Fitting a nanobody to the MpsC domain

A surface that mixes nonpolar side chains with exposed main chain poses a double problem: a binder must displace water from the former while supplying hydrogen bonds to the latter. The target here, a Na+-translocating membrane potential-generating system MpsC domain-containing protein from Bacillales, presented such a site on its helices and adjoining loops. All structures and binding outcomes described were computed, and none was measured.

Target sequence: MTRIVHTFNNLVRDVRKKHVGKGPDQITTRFVGSWAVCEMKGNMTSVEKFAIRNDEGKRIVRELRTTFVKEIYKESQIRSEIENVVDAKLITLFCDFDVELDIAVTVYVFDRPLGLDGDT

Starting nanobody: QVQLQQSGGGLVQAGGSLRLSCAASGRTSSIKTTGWFRQAPGKEREFVGGILKVGSFTTYADSVRGRFTISRDDAKATVYLQMNSLKPEDTAVYYCATSPGHILEFKPENFDIWGQGTQVTVSS

The two are predicted to dock like this:
């Protein structure tokens, strides 16, 4: 049986690829109580790498990378897909992006403890 | 449910200017990204520039940076490509394309809906 973390990571990667055109190179997810903490590395496209050569570009890319995540998970189909993986309802999410390191972090907050604690 | 109607284009002398329009109809609120592409005879369709609704972020291919400018008119659901200092190398059929996603990799396969194309010819 496929581990839930692999199914979760595949979904997160596919969602990003569909909505941005590129998925992350590496994705690591840990489940802690009702949270799924997802770290993604290698997200930036060549367009973004060019843009961050100055401070205004860094600000814009950080804004884009945090704004679109929240918009993606407003779509009911995408919410249902991720909720089905962990058998819980998505309440909210928090996200941030480090332009210098090309690291995205998303914390998905679900409505109940998932029973998946650890790195499963 | 999004449809794109292009306008503008034509014949212009080198050094001249043209403005292309890409007017969207239908579920225009779903559009997050608009890209401009061009295809010269015998060549593959290449990226020219793009605009994301978020932050009105624009980006351009190196070959047109500084000469072409993309702008958006939300009231008319229209995106414009202002082409200045045109060169014979800019001669091509120009296409606009849209996506409901926040596309940051401007490859043709990442765009769902395409305009019909408009010819731009730059004479020496």
């Amino acid at each position: 049986m496929t581990r839930i973390v692999h199914t979760f990571n595949n979904l997160v990667r596919d969602v990003r690829k569909k909505h941005v055109g590129k998925g992350p190179d590496q994705i690591t997810t840990r489940f802690v109580g009702s949270w799924a903490v997802c770290e993604m590395k290698g997200n930036m496209t060549s367009v973004e790498k060019f843009a961050i050569r100055n401070d205004e570009g860094k600000r814009i890319v950080r804004e884009l990378r945090t704004t679109f995540v929240k918009e993606i998970y407003k779509e009911s189909q995408i919410r249902s897909e991720i909720e089905n993986v962990v058998d819980a309802k998505l309440i909210t999410l928090f996200c941030d992006f480090d332009v210098e390191l090309d690291i995205a972090v998303t914390v998905y907050v679900f409505d109940r403890p998932l029973g998946l604690d650890g790195d499963t | 449910q999004v449809q794109l109607q292009q306008s503008g284009g034509g014949l212009v002398q080198a050094g001249g200017s043209l403005r292309l329009s890409c007017a969207a109809s239908g579920r225009t609120s779903s559009i997050k990204t608009t890209g401009w592409f061009r295809q010269a005879p015998g060549k593959e369709r290449e990226f020219v520039g793009g605009i994301l609704k978020v932050g009105s972020f624009t980006t351009y291919a190196d070959s047109v940076r500084g000469r072409f400018t993309i702008s958006r008119d939300d009231a008319k659901a229209t995106v414009y490509l202002q082409m200045n200092s045109l060169k014979p190398e800019d001669t091509a059929v120009y296409y606009c394309a849209t996506s409901p996603g926040h596309i940051l990799e401007f490859k043709p396969e990442n765009f769902d809906i395409w305009g019909q194309g408009t010819q731009v010819t730059v004479s020496s």

Residues are numbered sequentially along each chain, without an antibody numbering scheme. At the outset, the nanobody's CDR2 loop covered target Val47, Ala51, Ile60 and Leu64, while CDR3 hydrogen-bonded to the main chain of target His19 and Val20. Each round edited the working design, the best so far, and was judged against it.

Round 1 combined Gly55 to Leu, Gly101 to Phe and Lys107 to Asn, and was predicted to improve binding greatly. In CDR2, Gly55 had lacked a steady partner, whereas Leu55 lay against target Ile60, Glu63 and Leu64. In CDR3, Gly101 had only grazed target His19, whereas Phe101 rested on both Lys18 and His19. Position 107 stayed off the interface. Binder Leu52, Val54 and Leu104 also gained contact with target Phe68, although Leu52 and Ile103 loosened elsewhere. Added nonpolar burial probably explained the gain, but no single edit could be credited. All three were carried forward.

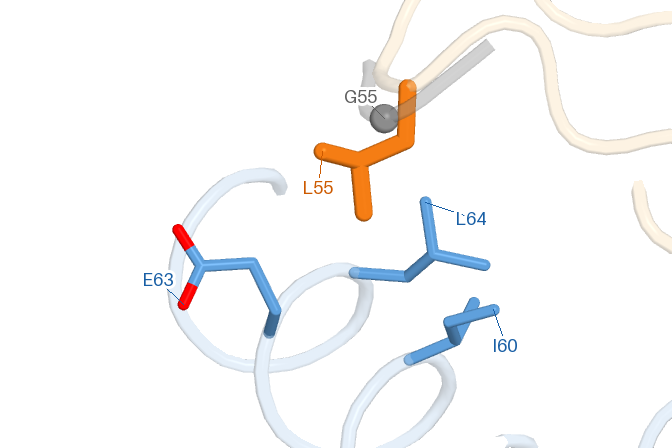
Gly55 to Leu, with the old residue in gray, the new in orange, and target Ile60, Glu63 and Leu64 in blue. Dashes in these pictures mark polar contacts in a single prediction; the description keeps to bonds found in a majority of the models.

In round 2, Leu52 to Thr in CDR2 was predicted to be beneficial. Leucine had leaned on target Phe68, while the smaller, more polar threonine merely brushed Leu64, and binder His102 lost its hydrogen bond to target Glu71. These losses did not explain the improvement. Thr52 joined the working design.

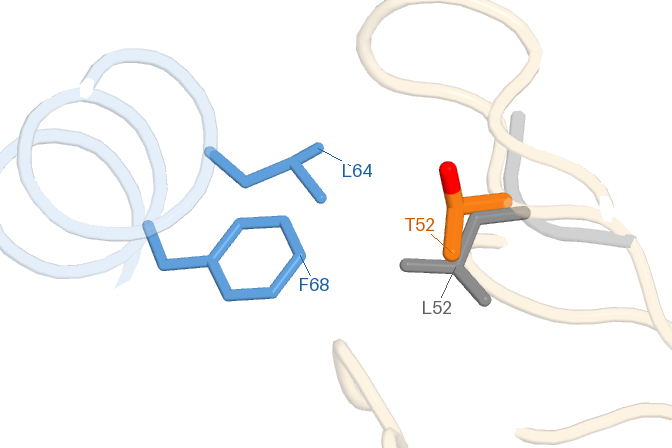
Leu52 to Thr, beside target Leu64 and Phe68.

Round 3 changed Thr59 to Pro in CDR2, and the variant was predicted to bind more tightly. Both residues touched target Val47. Proline's nonpolar ring may have suited that valine better, or its restricted backbone may have steadied the loop. The edit was kept.

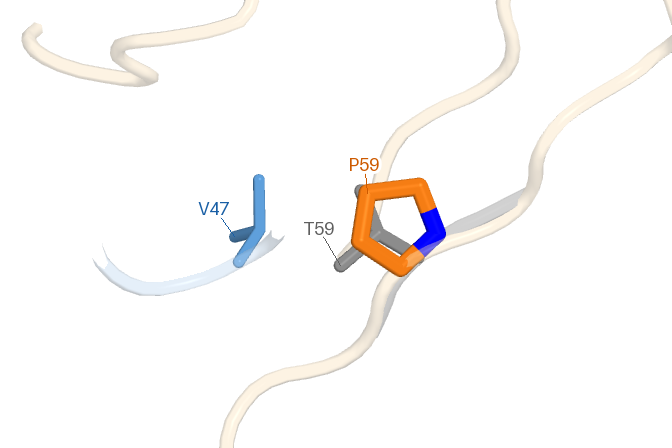
Thr59 to Pro, beside target Val47.

Round 4, Phe57 to His in CDR2, was predicted to impair binding severely. The phenyl ring had covered a nonpolar patch formed by target Val47, Ala51, Ile60 and Leu64, and the variant could not be placed reliably on the target. Histidine, though aromatic, was presumably too small and polar for this patch. Phe57 stayed.

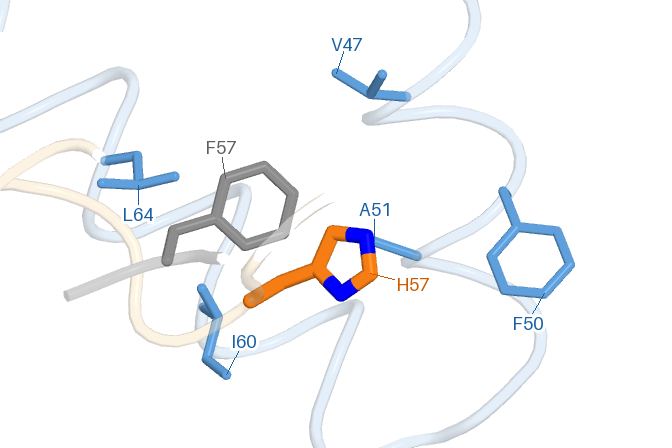
Phe57 to His, laid onto the earlier design's pose, with target Val47, Phe50, Ala51, Ile60 and Leu64.

Round 5 made three CDR3 edits, Phe101 to His, Leu104 to Ile and Phe106 to Val, and greatly underperformed in silico. No dependable complex emerged. Binder Leu104 had nestled among target Val20, Glu48 and Phe68, its backbone hydrogen-bonded to Val20 and Thr45. Binder Phe106 had covered target Val47, and Phe101 had met target Lys18 and His19. Altered branching and smaller side chains may have spoiled these fits, but their effects were inseparable. None was kept.

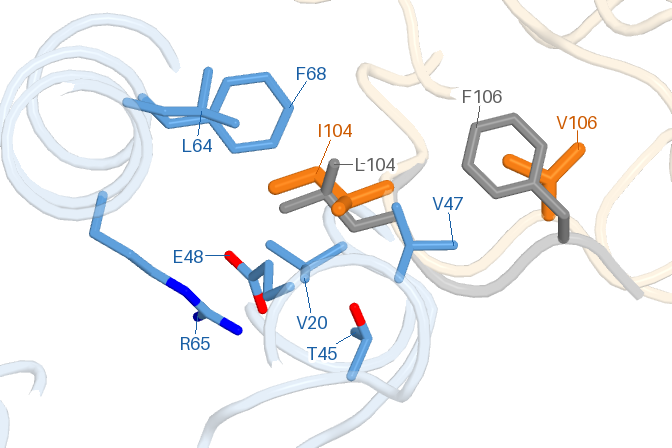
Leu104 to Ile and Phe106 to Val, with target residues including Val20, Val47, Glu48 and Phe68.

In round 6, His102 to Gln in CDR3 was predicted to be neutral. Histidine had made a main-chain hydrogen bond with target His19 and lain against Phe68 and Glu71. Glutamine instead touched target Leu64 and hydrogen-bonded to its backbone, while binder Val54 and Leu104 lost contact with target Phe68. The new arrangement apparently compensated for the old, and the working design retained His102.

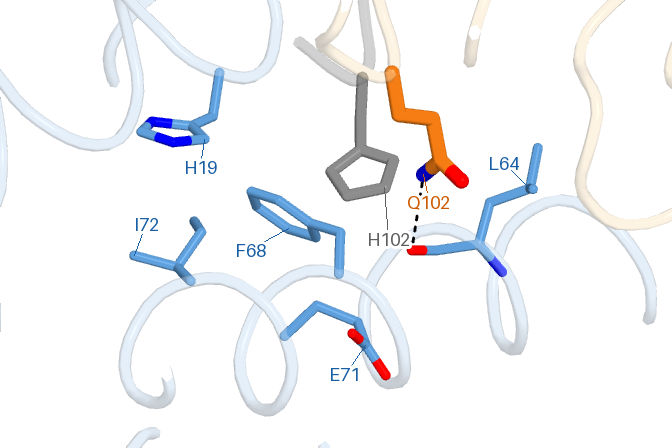
His102 to Gln, with target His19, Leu64, Phe68, Glu71 and Ile72.

Round 7 brought together Leu55 to Ser, Phe57 to Leu and Phe106 to Ile, and was predicted to be strongly deleterious. The variant had no trustworthy placement. The two original CDR2 residues had shared target Ile60 and Leu64, and both phenylalanines had touched target Val47. Each replacement offered less nonpolar surface, a plausible common cause, and the set was discarded.

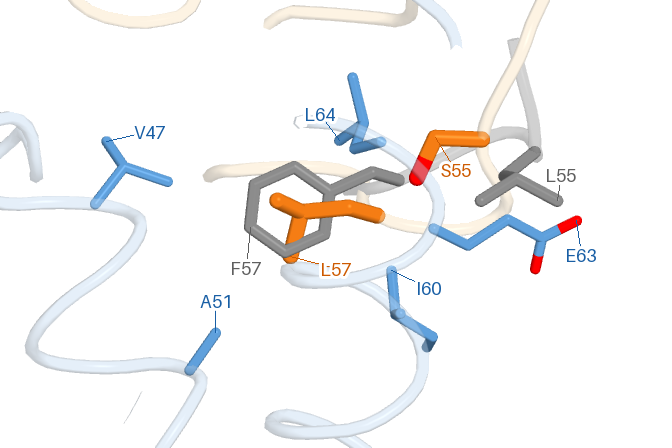
Phe57 to Leu and Leu55 to Ser, with target Val47, Ala51, Ile60, Glu63 and Leu64.

Round 8, comprising Thr33 to Val, Phe101 to Tyr and Asn107 to Arg, left predicted binding essentially unchanged. Position 33 in CDR1 and position 107 in CDR3 had no lasting target contact before or after. Tyrosine met target Lys18 and His19 as phenylalanine had, suggesting room for a hydroxyl group but little reward for it. The edits were not adopted.

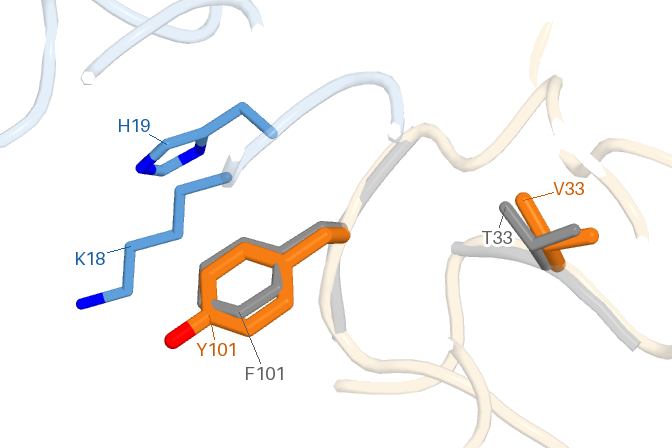
Phe101 to Tyr and Thr33 to Val, with target Lys18 and His19.

With Phe57 to Met in round 9, the nanobody was predicted to bind far more weakly. Methionine touched target Phe50 instead of the patch spanning Val47, Ala51, Ile60 and Leu64. The wider interface shifted too: binder Glu105 gained hydrogen bonds to target Ser46, while binder Arg65 and Leu104 left target Phe50 and Phe68, respectively. Hydrophobicity alone thus seemed insufficient, and the patch probably required a broad, flat, nonpolar ring. Phe57 was retained.

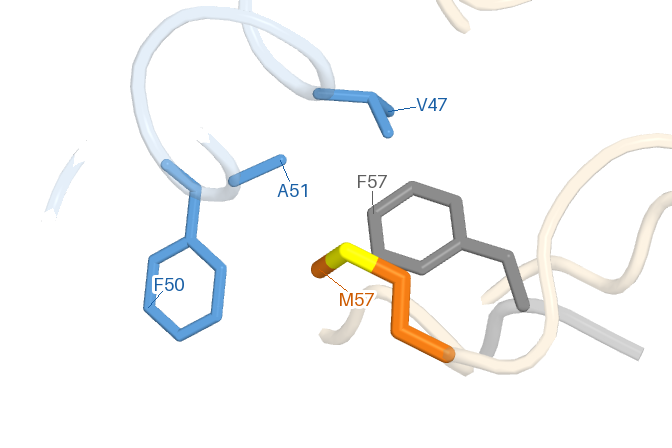
Phe57 to Met, with the old binder laid onto the new pose, beside target Val47, Phe50 and Ala51.

Round 10 introduced Phe101 to Tyr, Ile103 to Phe and Leu104 to Tyr in CDR3, which together were predicted to impair binding sharply. No credible pose was found. Binder Ile103 had only skimmed target Lys18 through Gly21, whereas Leu104 had fitted against target Val20, Glu48 and Phe68. Since Tyr101 had been tolerated in round 8, added bulk at 103 or 104 was the likelier cause. The working design stood.

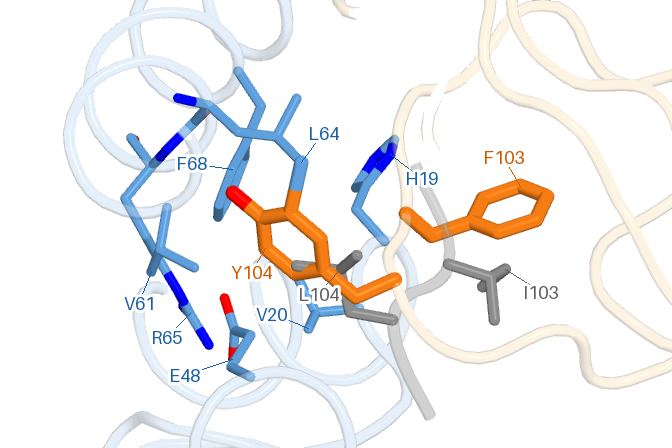
Leu104 to Tyr and Ile103 to Phe, with target residues including His19, Val20, Glu48 and Phe68.

In round 11, Leu55 to Val performed about as well as the working design in silico. The shorter CDR2 side chain kept target Glu63 and Leu64 and exchanged Ile60 for Thr67, while binder Val54 lost its contacts with that helix. Either aliphatic residue seemed able to cover this surface. Leu55 remained.

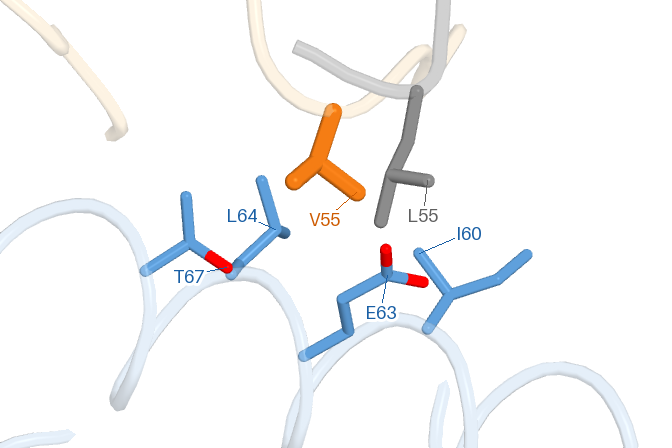
Leu55 to Val, with target Ile60, Glu63, Leu64 and Thr67.

Round 12 combined Phe57 to Glu, Glu105 to Tyr and Asn110 to Asp, and was predicted to be highly deleterious. The complex could not be modelled with confidence. In CDR3, Glu105 had bonded to the main chain of target Val20 and touched Gly21 and Thr45, while binder Asn110 had been marginal. Placing a carboxylate on the nonpolar patch under position 57 was probably costly, though the other edits may have contributed. All were dropped.

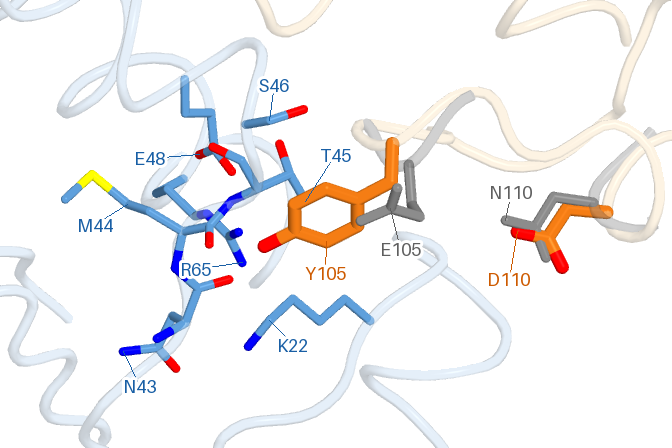
Glu105 to Tyr and Asn110 to Asp, laid onto the earlier design's pose, with target residues including Lys22, Thr45, Ser46 and Glu48.

Round 13 tried Phe106 to Ile alone, and predicted binding became much weaker. The CDR3 ring had rested on target Val47, but isoleucine found no steady partner. It apparently lacked the reach, so even a modest-looking contact could matter greatly. Phe106 stayed.

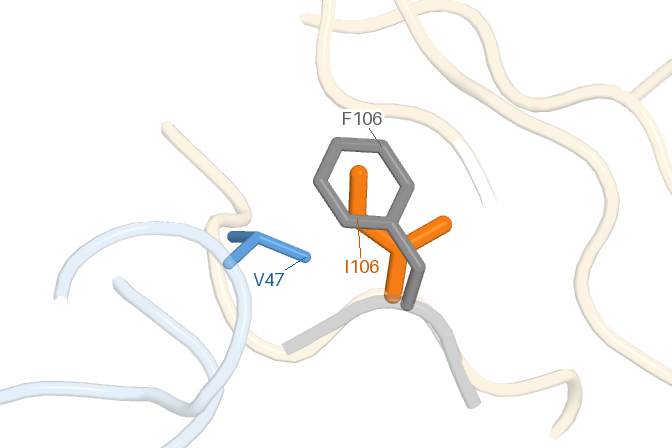
Phe106 to Ile, beside target Val47.

Phe101 to Met, in round 14, was predicted to be neutral. Methionine preserved the CDR3 contacts with target Lys18 and His19, suggesting that a sizeable, largely nonpolar side chain sufficed there without being aromatic. The working design kept Phe101.

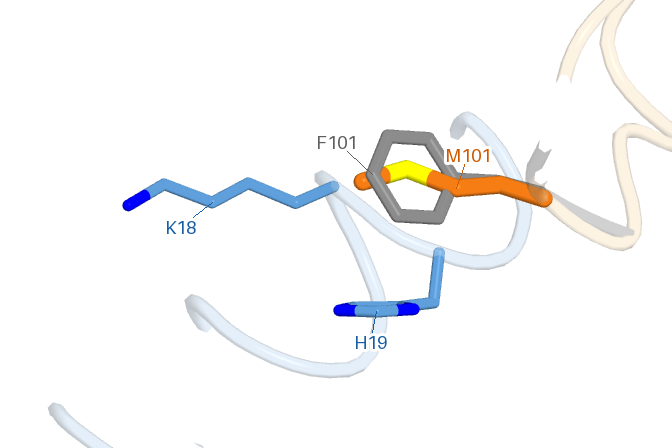
Phe101 to Met, beside target Lys18 and His19.

In round 15, Leu104 to His in CDR3 underperformed in silico. Histidine kept leucine's backbone hydrogen bonds and neighbours, and added contact with target Leu64 and a hydrogen bond to Glu48, although binder Val54 lost target Phe68. Stripping water from the polar ring may have cost more than the new bond returned. Leu104 was retained.

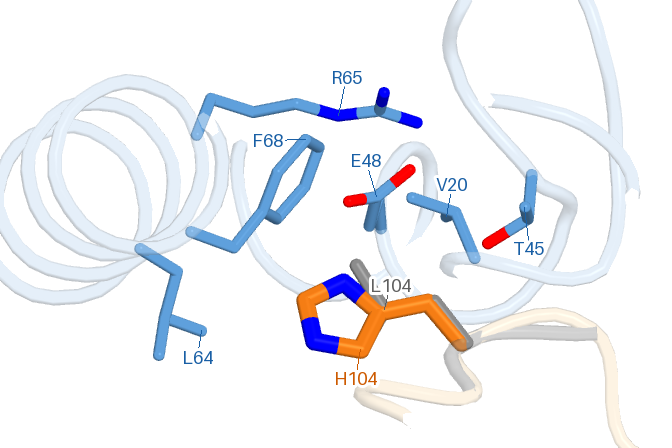
Leu104 to His, with target Val20, Thr45, Glu48, Leu64, Arg65 and Phe68.

Round 16 combined Thr52 to Leu, Pro59 to Thr and Phe101 to Tyr, and was predicted to impair binding greatly. Binder Leu52 regained target Phe68, Thr59 still touched target Val47, and Tyr101 added a hydrogen bond to target Lys18, while Val54 lost target Thr67. The contacts hardly explained so large a decline, but rounds 2, 3 and 8 pointed to the two CDR2 reversions. None of the edits was kept.

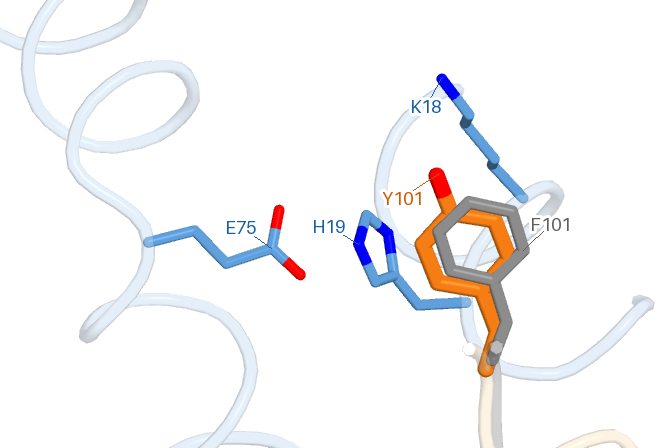
Phe101 to Tyr, with target Lys18, His19 and Glu75.

The best design overall was therefore the one reached in round 3, carrying Thr52, Leu55, Pro59, Phe101 and Asn107. It far outperformed the starting nanobody in silico, with a confidently predicted interface.

Final nanobody: QVQLQQSGGGLVQAGGSLRLSCAASGRTSSIKTTGWFRQAPGKEREFVGGITKVLSFTPYADSVRGRFTISRDDAKATVYLQMNSLKPEDTAVYYCATSPFHILEFNPENFDIWGQGTQVTVSS

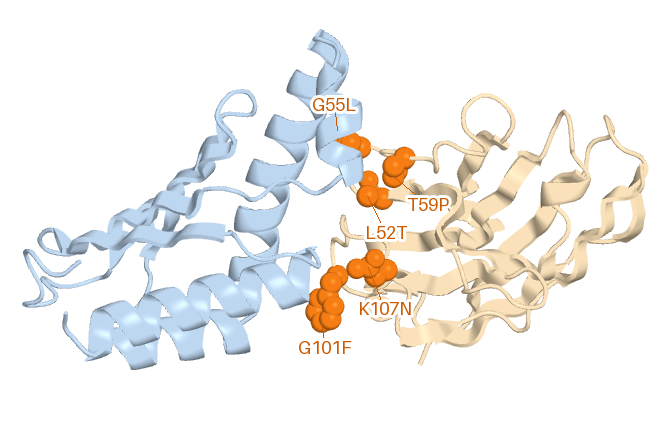
The whole final complex, with the target in pale blue, the binder in pale orange and side chains that differ from the start as orange spheres.

The predictions favored a binder that covered the target's nonpolar helical surface while pairing the backbone of CDR3 residues 102, 104 and 105 with target His19 and Val20. The most demanding binder side chains were Phe57, on the patch between target Val47 and Leu64, and Phe106, on target Val47, followed by Leu104, against target Val20 and Phe68. Thr52 and Pro59 were preferred for less evident reasons. There was more latitude at binder position 55 (leucine or valine), 101 (phenylalanine, methionine or probably tyrosine) and 102 (histidine or glutamine). The predictions argued against polar or flexible substitutes at 57, a shorter branched residue at 106 and a polar ring at 104, even when the replacement brought new hydrogen bonds.